# Tuning a minibinder against a NifU N-terminal domain

The target, a NIF system FeS cluster assembly NifU N-terminal domain-containing protein from Thalassotalea: MHLALTKKQHVDHTKSQHQLYQTALLAHHKHPVGFELAINADASYEGVNPACGDEITVSCEIKHQGELSVIKAIAFHGDSCAICRASASIMCQEAQGITLVEAMLMAQQLTGALSTNISMIGELAEQFSPLLMIQQFPVRKQCALLPWNTLMETLKCLQDQP

The starting design, an 89-residue minibinder: SMKEMIMRAIKGMIGVMRIFEMFDKKHRDVIRGIRLRLERLVRQVKRGEVTNREVKEEIERIARVMERYGLDTNDYIDYYNEFIRAINQ

Backbone model:
Amino acid sequence: MHLALTKKQHVDHTKSQHQLYQTALLAHHKHPVGFELAINADASYEGVNPACGDEITVSCEIKHQGELSVIKAIAFHGDSCAICRASASIMCQEAQGITLVEAMLMAQQLTGALSTNISMIGELAEQFSPLLMIQQFPVRKQCALLPWNTLMETLKCLQDQP
Amino acid sequence: SMKEMIMRAIKGMIGVMRIFEMFDKKHRDVIRGIRLRLERLVRQVKRGEVTNREVKEEIERIARVMERYGLDTNDYIDYYNEFIRAINQ
């Protein structure tokens, strides 16, 4: 009988920036924000990445405050890789409570930066810094992009409403 | 089902290895090899080609490879514990 695996205890109060990004992505993979959250969605859209077989459905519940529409709640579902899941988790974390206009701009800036390696992330990127490491991996970029492209499609459905 | 829970645990391990692969240039080839072994393992579970004991043994062999190369096993062990819970339900 093999011994059961046990965790090693390690305390190191000094971490490189590289380690902080890795830790953040692992946390989002293990405890994804908005994953399988039940909400009263006003819009949903299913995105598929045919290259890797990832699929994700992004759902938004909207609160109207006069002329402004705010993302009251956001959720995602689907069978996706760890990079897609971590990216979607960051998306749900950052989109909560902002306006539809702000969410569309955020998604456009992030997808633009990830697609072309343009440093526009630097202007919005402190909370997106863990995703910066994905830019150097062309195949993984598509996994990271999928939630954001899906969010933009979800938001387009809402923008055609009076 | 038990099969779905087992596959979910292995996919969690694959996710840890994908993230390690991005960040650890020194051990990237070893990490890739582990990920490919786990990807094959999840396919074998899906196809019913392996027993729970064979899955357990492969997961534990991979943990020993990680230890040999000095890779952090804590996140991998979290998913190993999820697998153990799945087969003991």

The site centers on a helical stretch of the target running through H18, Y21, Q22, L25, L26, H29 and K30. Nearby lie the hydrophobic I83, M133, I134 and F137 and the charged D79 and R140. The binder meets this surface with helices 1 and 4.

Every structure and binding effect here is a computed prediction, and none has been measured. Each round mutates the best design so far, the incumbent, and is judged against it.

## Round 1: V16E/I77M

Swap in V16E/I77M and the binder ends up a stronger one, by prediction. On helix 1, E16 rests against the target's L26 as valine did, probably using the hydrocarbon stem of its side chain. On helix 4, I77 lies against the target's L5, whereas M77 finds no lasting partner. The binder's Y79 also stops packing against the target's H29.

These contacts don't explain the gain, and neither mutation can claim it alone. Both carry forward.

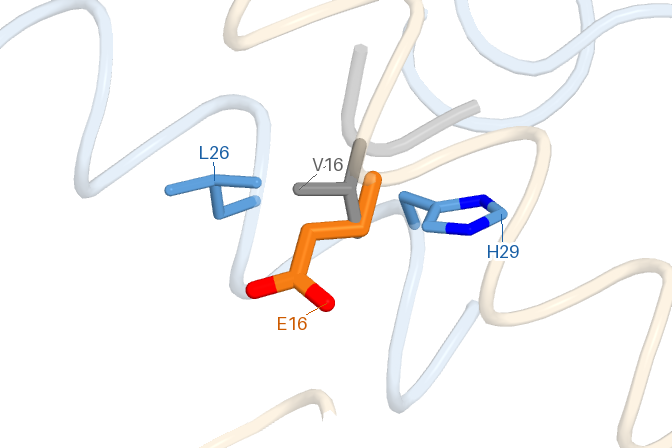
V16E near the target's L26 and H29, with the old side chain in gray, the new one in orange and target residues in blue. The close-ups each come from a single predicted structure, whose polar contacts are dashed; the text goes by what most predictions agree on, which may be fewer bonds.

## Round 2: E16R/D75L

With E16R/D75L, predicted binding weakens sharply. In the incumbent, E16 touches the target's L26, and D75 on helix 4 forms a salt bridge with the target's K30. The variant cannot be placed reliably on the target, so its contacts are unknown. Trading two acids for a base and a hydrophobe plausibly suits the neighborhood of a lysine poorly. The incumbent stays.

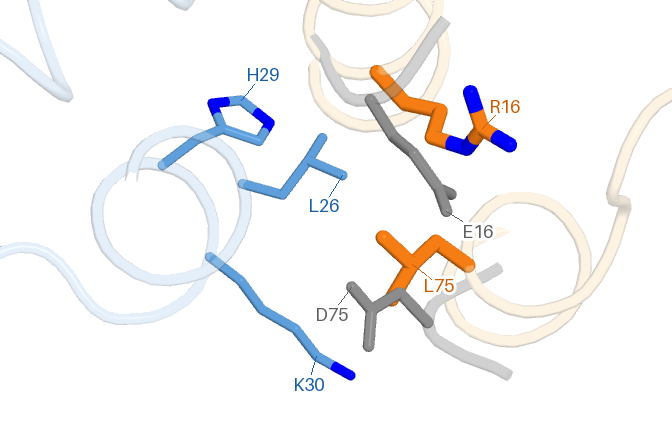
D75L and E16R with the target's L26, H29 and K30.

## Round 3: D75F/D78A

Put simply, D75F/D78A is predicted to make this binder stick far less tightly. Both aspartates sit on helix 4, where they lie against the target's K30 and pair with its charge. Neither phenylalanine nor alanine can do that pairing, and no convincing bound arrangement emerges. Leaving K30 without either partner is a likely cause, and the pair is dropped.

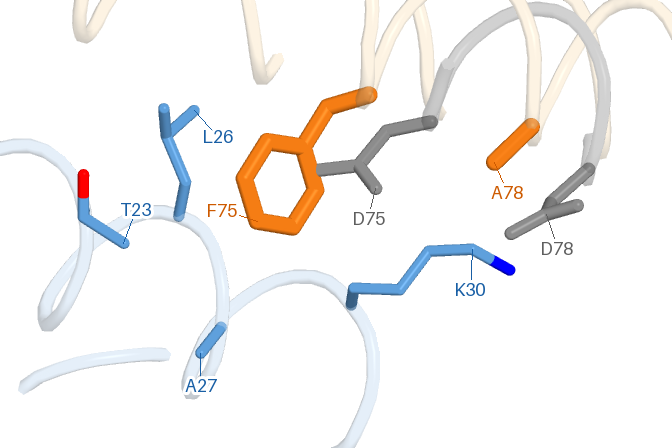
D75F and D78A with the target's T23, L26, A27 and K30.

## Round 4: R8K/M22Q

Computed binding by the R8K/M22Q variant trails the incumbent's by a wide margin. On helix 1, R8 forms a salt bridge with the target's E36, while M22 nestles against the target's I83 and F137. The variant's position on the target is uncertain. Lysine keeps the charge but shortens the reach, and glutamine brings a polar amide to a greasy patch. Either could hurt, and neither is kept.

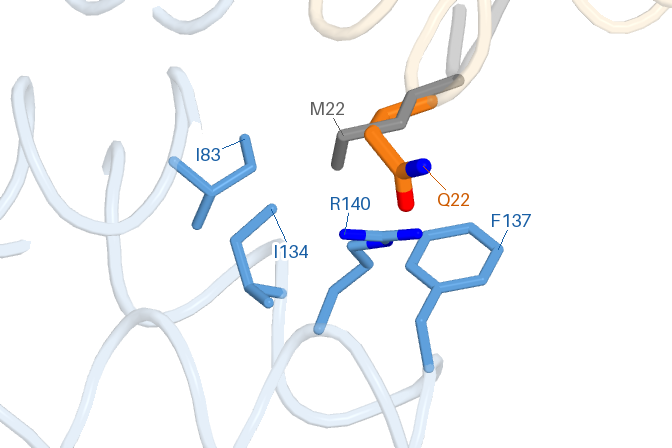
M22Q with the target's I83, I134, F137 and R140.

## Round 5: M22D/D78T

The predicted binding call for M22D/D78T is a large loss. A short, charged aspartate replaces the methionine that covers the target's I83 and F137, and threonine removes one of the acids paired with the target's K30. No trustworthy complex results. The design may be suffering at the hydrophobic patch, at the lysine or at both. The incumbent holds.

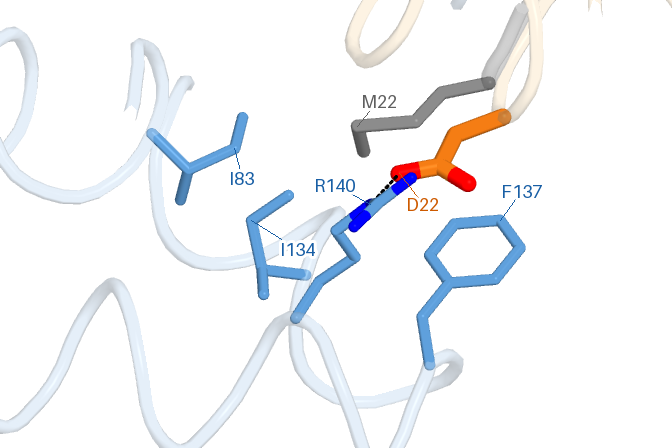
M22D with the target's I83, I134, F137 and R140.

## Round 6: R18E/F20Y

Here's the takeaway for R18E/F20Y: predicted binding improves. Both sit on helix 1. R18 presses against the target's R140, putting two positive charges together. E18 instead lies against the target's A82 and hydrogen bonds to its backbone. Y20 keeps phenylalanine's contacts with the target's Q22 and L26, while the binder's D75 loses its packing on the target's K30.

Exchanging repulsion for a hydrogen bond is an appealing explanation, though the tyrosine could contribute too. This variant becomes the incumbent.

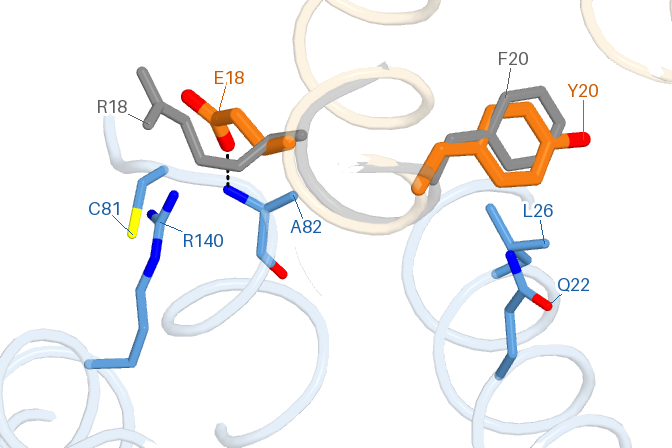
R18E and F20Y with the target's Q22, L26, C81, A82 and R140.

## Round 7: E16D/F23K

Swap in E16D/F23K and the modelled binder ends up much weaker. E16D shortens the acid beside the target's L26. F23, further along helix 1, fills a broad surface formed by the target's H18, Y21, Q22, L25 and M133. A flexible, charged lysine is a poor substitute for that flat ring, making it the likelier culprit, although the complex is too uncertain to inspect. Both are discarded.

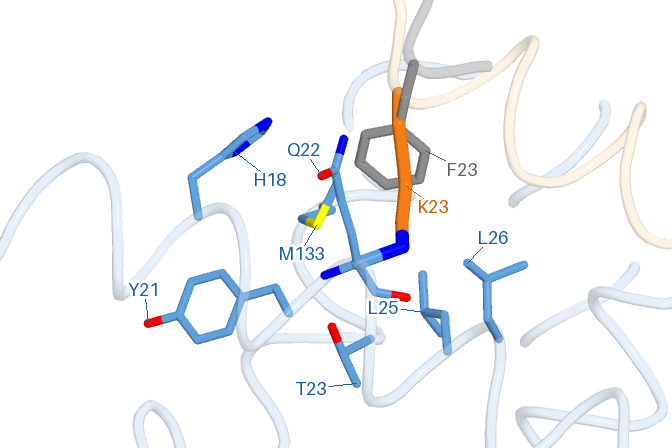
F23K with the target's H18, Y21, Q22, L25 and M133.

## Round 8: K11R/G12T

With K11R/G12T, computed binding weakens. K11 on helix 1 forms a salt bridge with the target's D79, but R11 loses it and only grazes the target's H29. T12 preserves glycine's backbone hydrogen bond to that histidine. On helix 4, packing against the target's K30 passes from the binder's D78 to its Y79.

Keeping a charge need not keep a salt bridge, and that missing link may account for the decline. The incumbent stays.

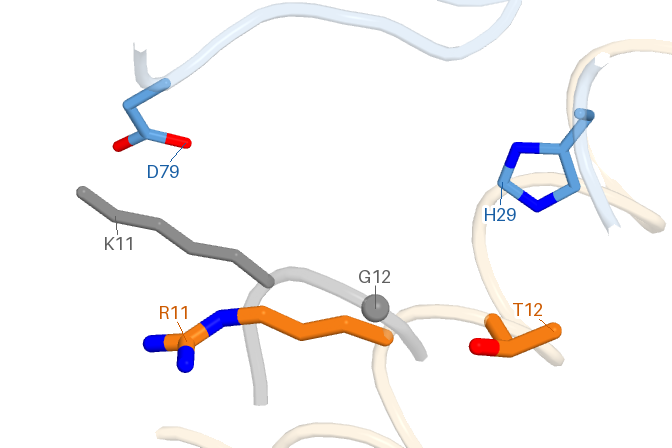
K11R and G12T with the target's H29 and D79.

## Round 9: E16D/D75Q

Put simply, E16D/D75Q is expected to make this binder stick about as tightly as before. D16 still touches the target's L26. Q75 gives up the salt bridge to the target's K30, but lies along that lysine and hydrogen bonds to the backbone of L26. The binder's Y79 gains a hydrogen bond to the target's H29, while E18 loses its packing on the target's A82.

The new polar contacts may offset the lost bridge. D16 also appears tolerable, which points further toward F23K in round 7. The incumbent is retained.

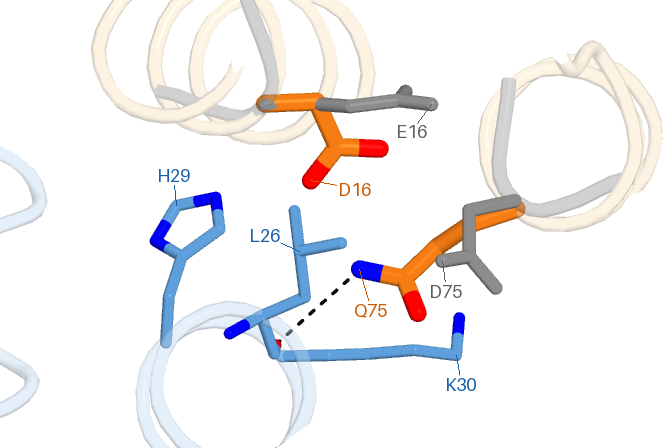
D75Q and E16D with the target's L26, H29 and K30.

## Round 10: G15M/I19Y

Predicted binding by the G15M/I19Y variant falls far short of the incumbent's. On helix 1, G15 just brushes the target's H29 and A82, and I19 fits among the target's L25, L26, H29 and A82. Both replacements add bulk where the helix runs close to the target. Crowding is a reasonable guess, but there is no dependable bound structure to check. Neither carries forward.

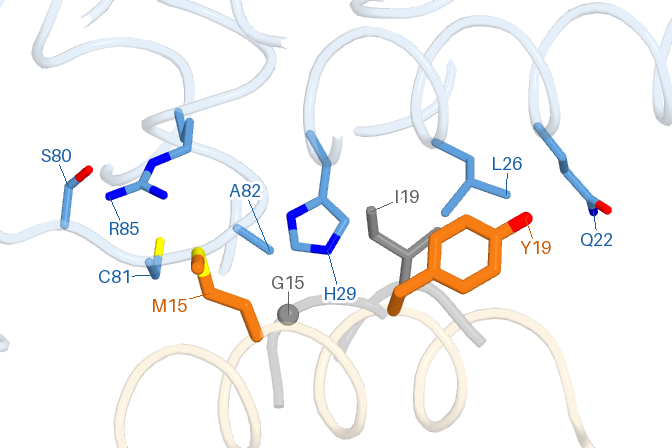
I19Y and G15M with the target's Q22, L26, H29, A82 and R85.

## Round 11: M22E/Y79S

The computed binding call for M22E/Y79S is a heavy loss. M22 touches the target's I83, F137 and R140. E22 keeps the last two and forms a salt bridge with R140, but lets go of I83. On helix 4, serine loses the light contact that Y79 makes with the target's H29 and K30.

The salt bridge may not repay the cost of placing a carboxylate against hydrophobic side chains, though Y79S could share the blame. The incumbent stands.

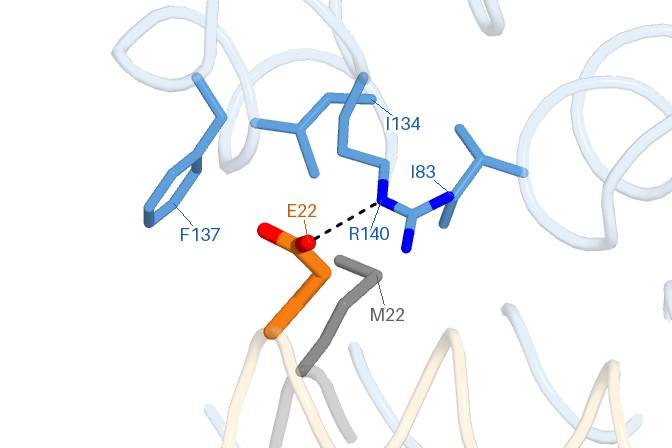
M22E with the target's I83, I134, F137 and R140.

## Round 12: M22E/F23Y

Here's the takeaway for M22E/F23Y: modelled binding deteriorates badly. This time E22 keeps all of methionine's neighbors and again pairs with the target's R140. Y23 retains phenylalanine's contacts, adding hydrogen bonds from its own backbone to the target's H18 and to the backbone of the target's P130. Elsewhere, the binder's K11 loses its bridge to the target's D79.

A richer set of local contacts is no guarantee of a better design. Every polar replacement for M22 has accompanied a large drop, suggesting that the patch prefers a nonpolar partner. The pair is set aside.

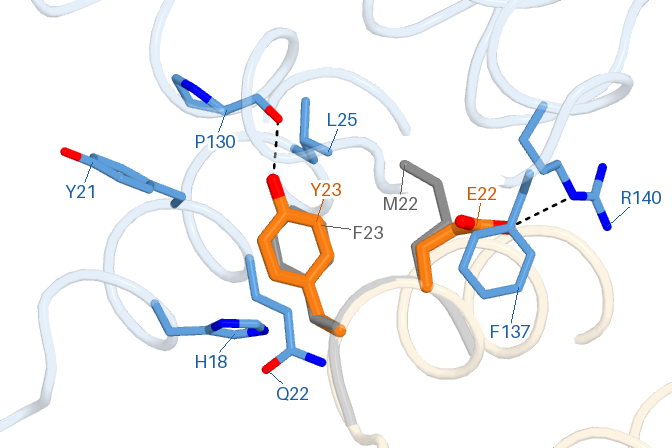
F23Y and M22E with the target's H18, Y21, L25, P130, F137 and R140, the old binder overlaid on the new pose.

## Round 13: Y20I/E39K

Swap in Y20I/E39K and the prediction is a stronger binder. Y20 lies against the target's Q22 and L26, whereas the smaller I20 only skims Q22. Position 39, on helix 2, has no persistent target contact as either glutamate or lysine.

The contacts offer no explanation for this gain, but an aromatic ring at position 20 seems dispensable. Both mutations join the incumbent.

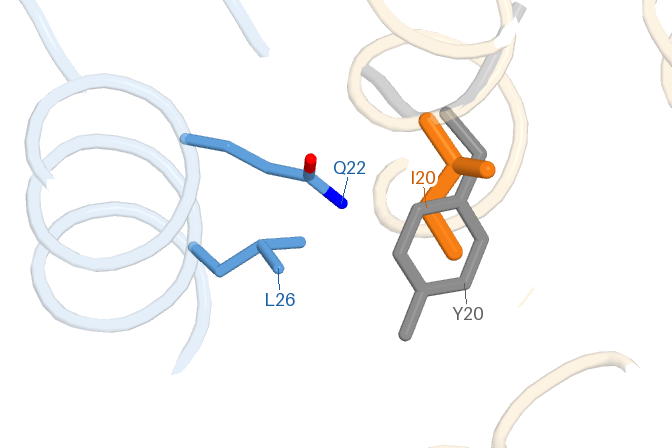
Y20I with the target's Q22 and L26.

## Round 14: G15E/D75L

With G15E/D75L, expected binding weakens greatly. Where glycine hardly reaches the target's H29 and A82, E15 presses on both and forms a salt bridge with the target's R85. L75 trades its bridge to the target's K30 for packing on L26 and K30, and the binder's E82 picks up the lysine's charge.

Meanwhile, helix 1 loses R8's bridge to the target's E36, G12's hydrogen bond to H29 and E18's packing on A82. A side chain at position 15 may be nudging the helix out of place, though D75L also featured in round 2's drop. Neither is kept.

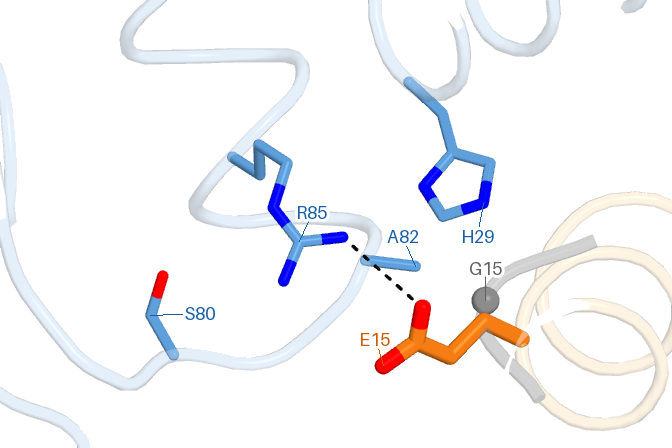
G15E with the target's H29, S80, A82 and R85.

## Round 15: K11R/D78Q

Put simply, K11R/D78Q makes this binder stick less tightly in the prediction. R11 again abandons the target's D79 for a glancing touch on H29. Neutral Q78 makes only faint contact with the target's K30, where aspartate both packs and pairs charges. The binder's D75 moves in against the lysine, apparently without making up for the lost salt bridges. The incumbent stays.

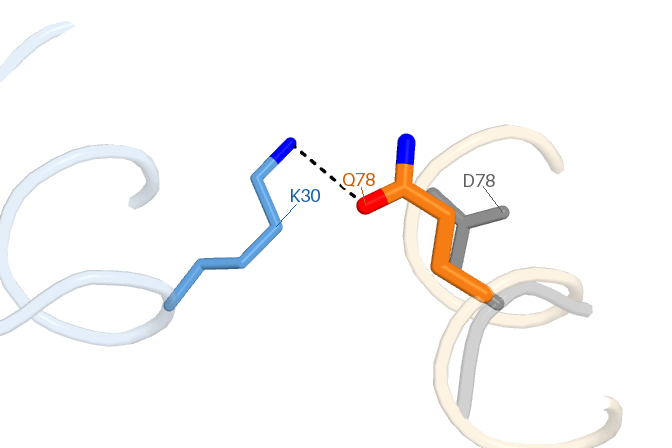
D78Q with the target's K30.

## Round 16: K11R/E16M

Modelled binding by the K11R/E16M variant trails that of the incumbent. M16 lies on the target's L26 just as glutamate does, so the more hydrophobic side chain finds no additional partner. R11 once more misses the target's D79 and merely brushes H29. That recurring loss suggests lysine fits this salt bridge better, although arginine is never tested alone. Both are dropped.

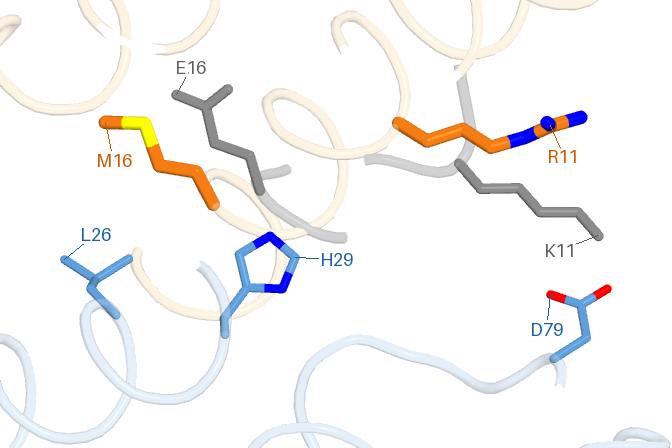
E16M and K11R with the target's L26, H29 and D79.

## Round 17: K11P/D75E

The predicted binding call for K11P/D75E is a steep loss. E75 preserves the salt bridge to the target's K30. P11 loses the bridge to the target's D79 and makes no stable contact, and the nearby R8 parts from the target's E36. Proline lacks the backbone NH that a helix relies on, so distortion of helix 1 is the likelier cause. The incumbent is unchanged.

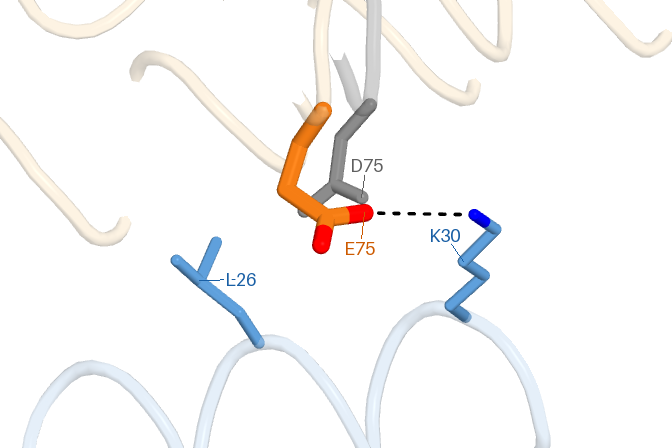
D75E with the target's L26 and K30.

## Round 18: E16L/R53E

Here's the takeaway for E16L/R53E: computed binding deteriorates. L16 gives up glutamate's packing on the target's L26, and its backbone hydrogen bonds to the target's H29. Position 53, on helix 3, has no regular target contact before or after. The binder's D78 loses both its packing and its salt bridge with the target's K30, while D75 gains packing there.

Losing D78's grip may explain the decline, but which mutation causes it is unclear. Neither is adopted.

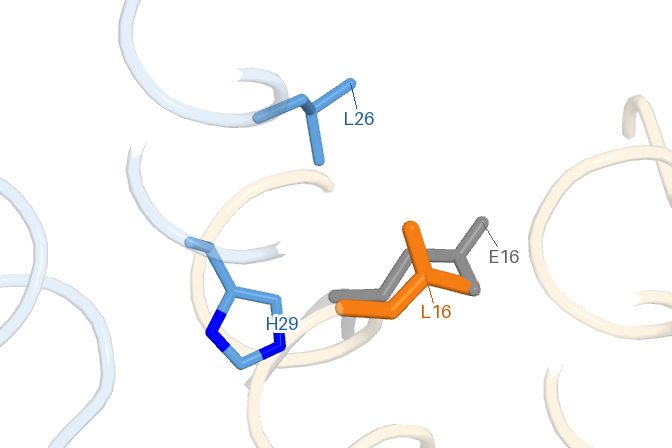
E16L with the target's L26 and H29.

## The final design

The best design overall comes from round 13 and differs from the start by V16E/R18E/F20I/E39K/I77M. It is predicted to bind far better than the starting design, with a confidently modelled interface.

Its sequence: SMKEMIMRAIKGMIGEMEIIEMFDKKHRDVIRGIRLRLKRLVRQVKRGEVTNREVKEEIERIARVMERYGLDTNDYMDYYNEFIRAINQ

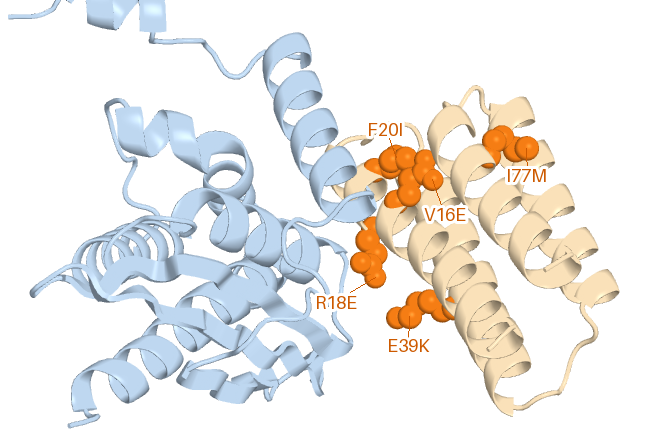
The final complex, with the target in pale blue, the binder in pale orange and side chains that differ from the start as orange spheres.

## What this target wants

Because mutations come in pairs, preferences at single positions are inferences. The predictions favor a hydrophobic center on helix 1: I19 against the target's L25, L26, H29 and A82, M22 against its I83 and F137, and F23 across its H18, Y21, Q22, L25 and M133. Glycine at binder position 15 appears to leave room for a close approach.

Around that center, they favor complementary charges. The binder's R8 pairs with the target's E36, K11 with the target's D79, and D75 and D78 with the target's K30. Position 75 seems able to accept glutamine, whereas every variant replacing D78 fares worse. An acid suits binder position 16, and glutamate at 18 reaches the backbone of the target's A82, as the binder's G12 backbone reaches H29.

The predictions argue against polar side chains at binder position 22, lysine at 23, added bulk at 15 and 19, arginine or proline at 11, hydrophobes at 75, and a positive charge facing the target's R140. They favor preserving the hydrophobic center and its surrounding salt bridges over gaining a new contact at their expense.